A minibinder for Dyella 3-dehydroquinate dehydratase

The target is 3-dehydroquinate dehydratase from Dyella, possibly a single domain of it: MPHSFRLSQGRDLVTIMIIQGPHASAGSLGNDLLSHLQSLAHAAGRTLELCTCGGLRDFVARVRAVKPTTEFMLLDPGDLAQQVQVHPEAGLGDALDKLATPYIEVHDDSDAALEPRDSSHGAPVATIIINGDLATSYQIALGIALRQLDG

The starting binder is a 94-residue miniprotein: MEEIFRRVMHEGEDLSVEVVLYRNSDGSKRLRIKILFDGQLVLIRLHIPKNQRKAYLPFRVPSPDRPLELYIEVRFESPSNPDELTIEAEIRRR

Co-folded model of the target and the binder:
Amino acid sequence: MPHSFRLSQGRDLVTIMIIQGPHASAGSLGNDLLSHLQSLAHAAGRTLELCTCGGLRDFVARVRAVKPTTEFMLLDPGDLAQQVQVHPEAGLGDALDKLATPYIEVHDDSDAALEPRDSSHGAPVATIIINGDLATSYQIALGIALRQLDG
Amino acid sequence: MEEIFRRVMHEGEDLSVEVVLYRNSDGSKRLRIKILFDGQLVLIRLHIPKNQRKAYLPFRVPSPDRPLELYIEVRFESPSNPDELTIEAEIRRR
């Protein structure tokens, strides 16, 4: 019998997680964009996963439930950003304050961006805003995230 | 929050890049990059933790309608002066 070594995997070695809220005009990431982002991540030795959320409570729950093996997050609150301001009891601010995983915010509407944080605690690594162009925002955000992870 | 650095660059009538650095009350910094390129506005805010003296954040902003690629490289390094940052931005032709 040949002695073969089979590397059973490290599916959890590296993960970038996208958490996406609803977008009234754009919908979710298109399949082509997601496949492209996943290819970029895989070329850098990472996996990229998408979680879509329908509401603010769900979005906050996903942020709180991030696994320790997740190395970076891209947060795309979409239409939920305005709800965050009127519903602080939903706890997004607290969830971000406790989050150990670095994250980048992406937005396709400057009026929907989350309020800037005025300290290093709970602040995103970056916030990317391009009106009407979520796809480019994701590409810039992923480029920054992969560079941070490589360094 | 205190503005401690500002630079604006222009190329032609359809490209401007504004870089502004703020110092927060806790000593961390916020770098704001505003790019107006062929009618499109790109806003990038970066958080720089207190005592971080070096960062290297190269990224590109592609222009599908023009043969230009905006390459922005931000370095937070002061080899001779601990409170200075070096910020470079470059426009490259494709």
């Amino acid at each position: 019998m040949p002695h073969s070594f089979r590397l059973s995997q490290g599916r959890d070695l590296v993960t970038i997680m996208i958490i996406q809220g609803p977008h009234a005009s754009a919908g979710s990431l298109g399949n082509d964009l997601l496949s492209h982002l996943q290819s970029l991540a895989h070329a850098a030795g990472r996996t990229l996963e998408l979680c879509t959320c329908g509401g603010l409570r769900d979005f906050v729950a996903r942020v709180r439930a991030v696994k320790p093996t997740t190395e970076f997050m891209l947060l795309d609150p979409g239409d939920l950003a305005q709800q965050v301001q009127v519903h602080p009891e939903a706890g997004l601010g607290d969830a971000l304050d406790k989050l150990a995983t670095p994250y980048i915010e992406v937005h396709d509407d400057s009026d929907a961006a989350l309020e800037p944080r005025d300290s290093s605690h709970g602040a995103p690594v970056a916030t990317i805003i391009i009106n009407g162009d979520l796809a480019t925002s994701y590409q810039i955000a992923l480029g920054i995230a992969l560079r941070q992870l490589d360094g | 929050m205190e503005e401690i650095f500002r630079r604006v660059m222009h190329e032609g009538e359809d490209l401007s890049v504004e870089v502004v650095l703020y110092r927060n009350s806790d000593g961390s910094k916020r770098l704001r990059i505003k790019i107006l390129f062929d009618g499109q506005l790109v806003l990038i805010r970066l958080h720089i933790p207190k005592n971080q003296r070096k960062a290297y954040l190269p990224f590109r902003v592609p222009s599908p309608d023009r043969p230009l690629e905006l390459y922005i490289e931000v370095r937070f390094e002061s080899p001779s002066n601990p409170d200075e940052l070096t910020i470079e931005a470059e426009i490259r032709r494709r």

The site centres on a target strand running from A126 to I130. Before it lies a loop containing P116, D118, S119, S120 and V125, and after it comes a helix bearing T136, I140, I144 and R147. The binder lays its fourth strand alongside the target strand, pairing their backbones as in a β-sheet. Binder residues N24, D26 and R30 meet the loop, while Y56 and P58 reach the helix. Every structure here is predicted, and every judgement about binding is computed from those predictions rather than measured. Each variant is built on, and compared with, the best design so far, called the working design.

1. N24P/D26E changes binder N24, which rests against target D118, and D26, which touches target S119 and hydrogen-bonds to the S120 backbone. By the model, the variant is about as likely to bind as the start, which remains the working design. Neither new residue holds a steady contact, and the pose shifts, bringing binder P58 against target G143 and I144. The new packing may offset what is lost at the loop.

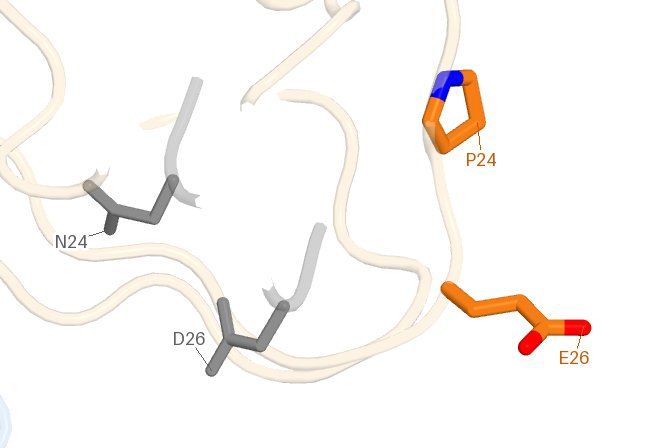
N24P/D26E, with the old binder laid onto the new pose, old side chains in gray and new ones in orange; no target residue (blue in close-ups) is near enough to appear. Each close-up shows one of several predicted models, with close polar atoms joined by dashes; some don't hold up in repeat predictions, and the text doesn't count them.

2. H10K/K29R replaces binder residues in the first and third strands, neither in steady contact with the target. The predicted chance of binding hardly moves, and the pair is set aside. The new side chains also stay off the target, which probably explains the indifference.

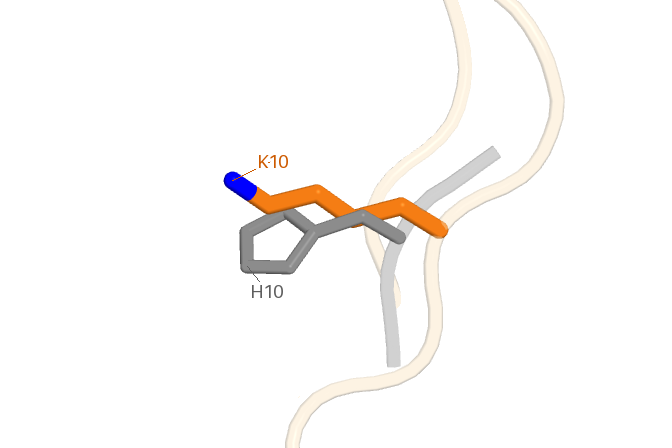
The H10K site, with no target residue close enough to draw.

3. L43I falls in the binder's pairing strand, where L43 packs against target I129 and bonds to it backbone to backbone. The model finds this variant more likely to bind, and it becomes the working design. I43 keeps the same contacts, while binder S25 gains hydrogen bonds to target D118. Isoleucine branches at its β-carbon and favors extended backbones, so it may steady the strand while retaining leucine's hydrophobic bulk.

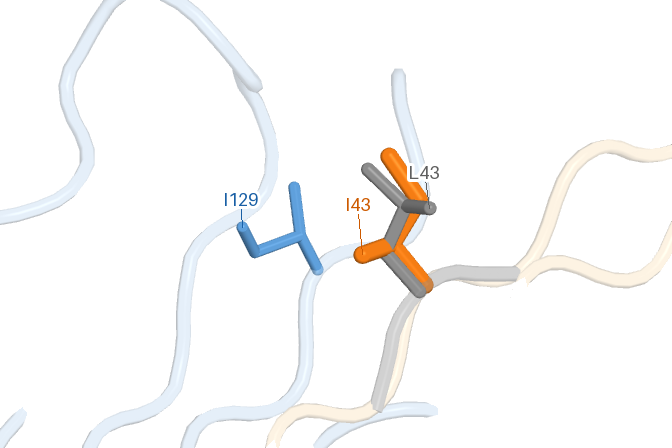
L43I beside target I129.

4. I43F puts an aromatic ring at the same position, where isoleucine lies against target I129. Binding becomes far less likely, by the model, so I43 stays. F43 still packs and pairs with I129, but binder Q40 leaves target I130, and binder N24 and S25 lose contacts with target D118. The ring is probably too bulky to fit without displacing other parts of the binder.

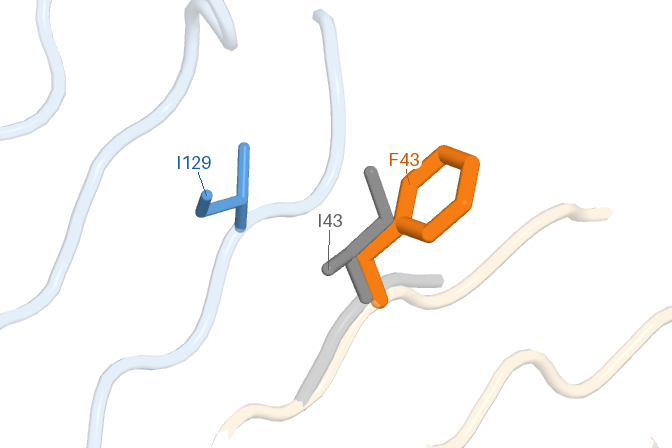
I43F beside target I129.

5. V42G/Y71Q removes the binder valine that packs on target I130 and replaces a tyrosine with no steady target contact. The model rates binding about equally likely, and the working design is unchanged. G42 only grazes target I129 and I130, but binder L41 now packs and pairs with target N131. Longer strand pairing may compensate for the missing side chain.

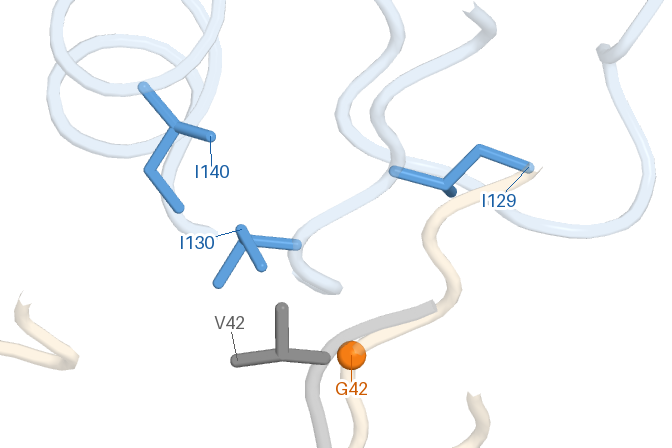
V42G with target I129, I130 and I140.

6. H47I alters the far end of the pairing strand. Binder H47 hydrogen-bonds to target S120, packs on S120, A123 and V125, and pairs with the V125 backbone. This variant is far less likely to bind, by the model, and is dropped. I47 keeps the backbone pairing but packs on S119 instead, and binder N24 and S25 again lose contacts with target D118. Branching so close to the backbone may fit poorly against this loop.

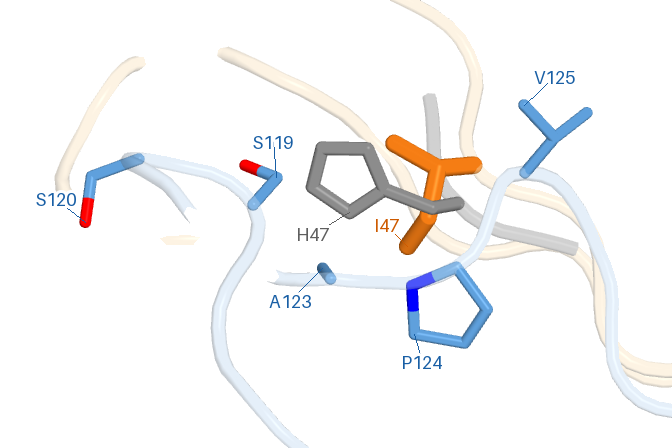
H47I with target S119, S120, A123, P124 and V125.

7. R94N changes the binder's last residue, which has no steady contact with the target. The modelled likelihood of binding is essentially the same, so R94 remains. N94 is no more involved, as might be expected of a chain end outside the interface.

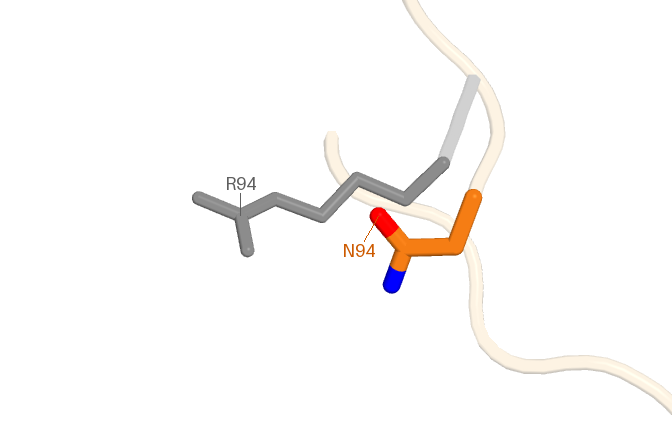
R94N, with the old binder laid onto the new pose and no target residue in range.

8. Q40N/P49Y shortens binder Q40, which packs on target I130 and hydrogen-bonds to D133, and replaces P49, which just brushes target S120. By the model, binding is neither more nor less likely to any clear degree, and neither replacement is kept. N40 loses steady contact, while Y49 packs on S120 and binder M1 settles against target D118. Losses at one end of the strand may balance gains at the other.

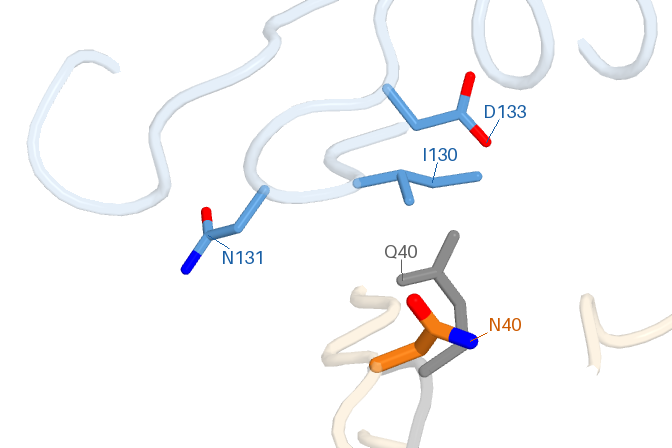
Q40N near target I130, N131 and D133.

9. I43V/R45K changes binder residues that pack and pair with target I129 and T127, respectively. The model judges the variant less likely to bind, so the working design stands. Both pairings survive, and K45 even forms a salt bridge with target E115, but binder S25 loses bonds to target D118 and D26 leaves target S119. Valine may be too small, or lysine a poor substitute for arginine's broad, flat tip; this variant cannot separate the two.

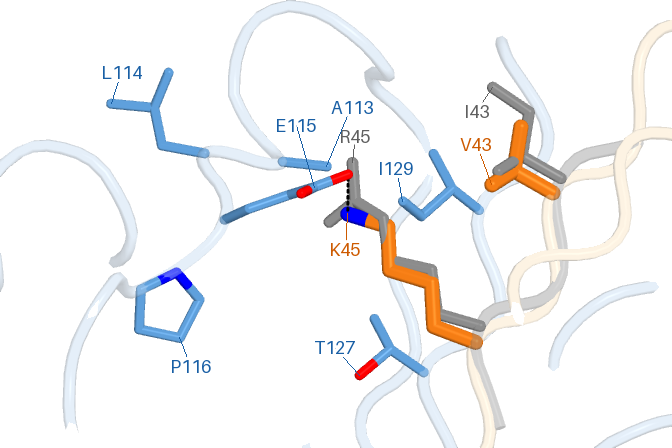
I43V/R45K with target residues including E115, P116, T127 and I129.

10. M1S/H47L replaces the binder's first residue, which lightly brushes target D118, and the histidine that meets target S120, A123 and V125. The result is far more likely to bind, by the model, and both replacements enter the working design. S1 hydrogen-bonds to D118, and L47 packs on S120 and V125 while keeping the backbone pairing. Binder S28 gains a bond to the target S120 backbone, and L41 pairs with target N131. Leucine branches farther out than isoleucine, which may let it fit where I47 does not, and serine suits an acidic partner. Neither replacement is tested alone, so the credit belongs to the pair.

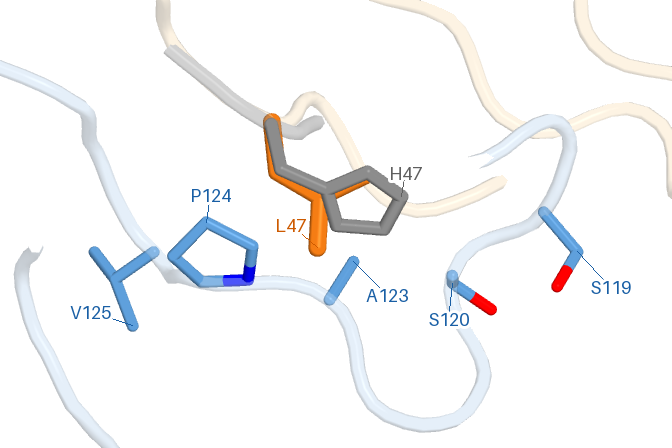
H47L with target S119, S120, A123, P124 and V125.

11. P58R replaces the binder proline that packs against R147 on the target helix. Predicted binding becomes less likely, and P58 is retained. R58 makes no steady contact. A positive charge is probably unwelcome near R147, and proline's rigidity may also help position this strand.

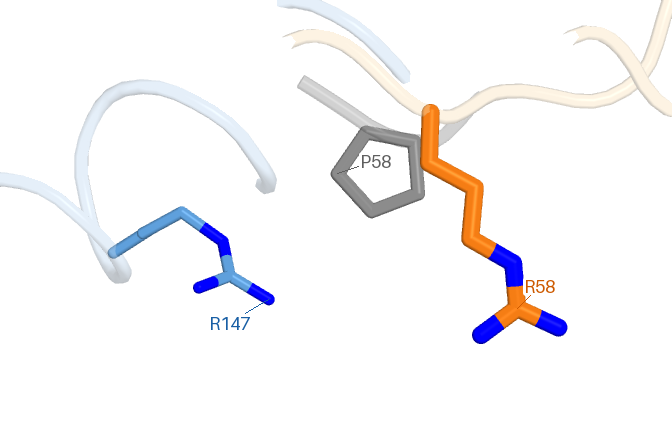
P58R near target R147.

12. N24L makes a hydrophobic residue of the binder asparagine that packs on target D118 and S119. The model sees about the same chance of binding, so N24 stays. L24 keeps only the S119 contact, and binder S25 and S28 lose hydrogen bonds to the target loop, while D26 gains packing on S120. The loop seems to accept more than one arrangement of contacts.

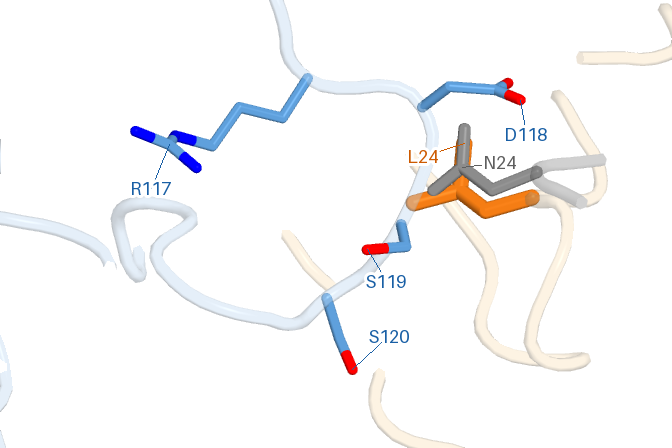
N24L with target R117, D118, S119 and S120.

13. N24L/F59A combines that replacement of N24, beside target D118 and S119, with removal of the binder ring that packs on target I140. By the model, this variant is less likely to bind, and it is not carried forward. L24 touches both loop residues, but A59 has no steady contact. Since N24L alone makes little difference, lost hydrophobic packing on I140 is the likely cause.

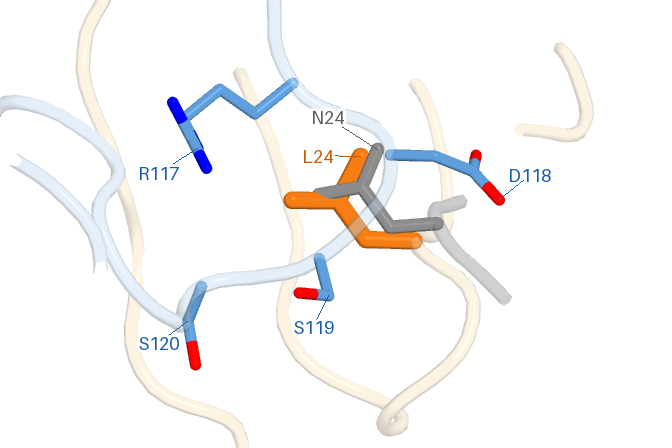
N24L, from N24L/F59A, with target R117, D118, S119 and S120.

14. L57F enlarges the binder leucine that lies against target I144. The model makes binding less likely, leaving L57 in place. F57 finds no steady contact, binder F59 loses target I140, and L41 separates from target N131. The rigid ring probably cannot take leucine's place and disturbs its neighbours' packing.

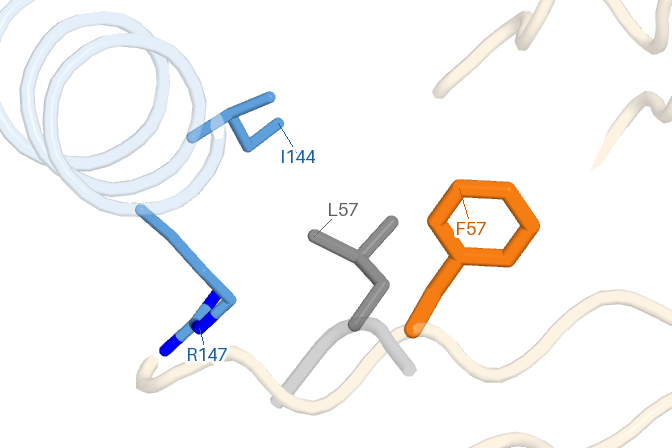
L57F near target I144 and R147.

15. E2R/N24L reverses the charge of binder E2, which has no steady target contact, and again replaces the asparagine beside target D118 and S119. The variant is less likely to bind, by the model, and is set aside. R2 stays off the target, L24 touches S119, and binder S25, S28 and L41 lose hydrogen bonds. Comparison with N24L alone points to E2R or the combination, though the contacts do not show why.

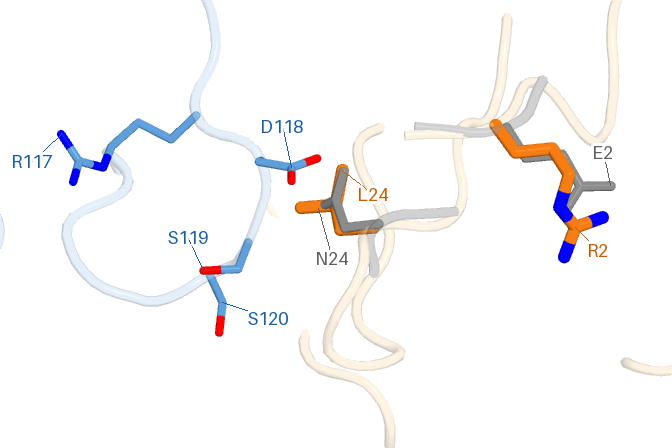
E2R/N24L with target R117, D118, S119 and S120.

The best design overall is variant 10, carrying M1S/L43I/H47L. It has a confidently predicted interface and, by the model, is far more likely to bind than the start: SEEIFRRVMHEGEDLSVEVVLYRNSDGSKRLRIKILFDGQLVIIRLLIPKNQRKAYLPFRVPSPDRPLELYIEVRFESPSNPDELTIEAEIRRR

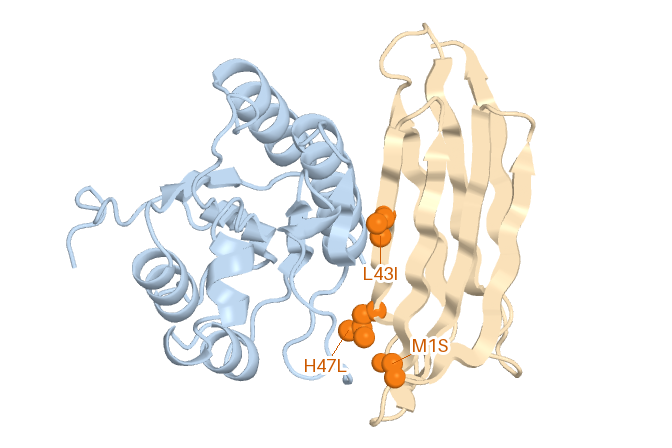
The final complex, with the target in pale blue, the binder in pale orange and side chains that differ from the start as orange spheres.

The predictions favor a binder whose strand, from L41 to L47, pairs with the target backbone between N131 and V125. Opposite target I129, position 43 does best with a medium-sized aliphatic side chain, with isoleucine ahead of leucine. Position 47 does best as leucine against target S120 and V125, at least when accompanied by S1, and R45 is worth keeping beside target T127. Polar binder residues S1, S25, D26, S28 and R30 supply hydrogen bonds to the target loop from R117 to S120, although some of these bonds appear dispensable. On the target helix, the model favors binder F59 against I140, L57 against I144 and P58 against R147. Binder positions 24, 40 and 42 seem more forgiving. The predictions argue against phenylalanine at 43 or 57, isoleucine at 47, arginine at 58 and trimming F59 to alanine, and they suggest caution with I43V/R45K and with a positive charge at position 2.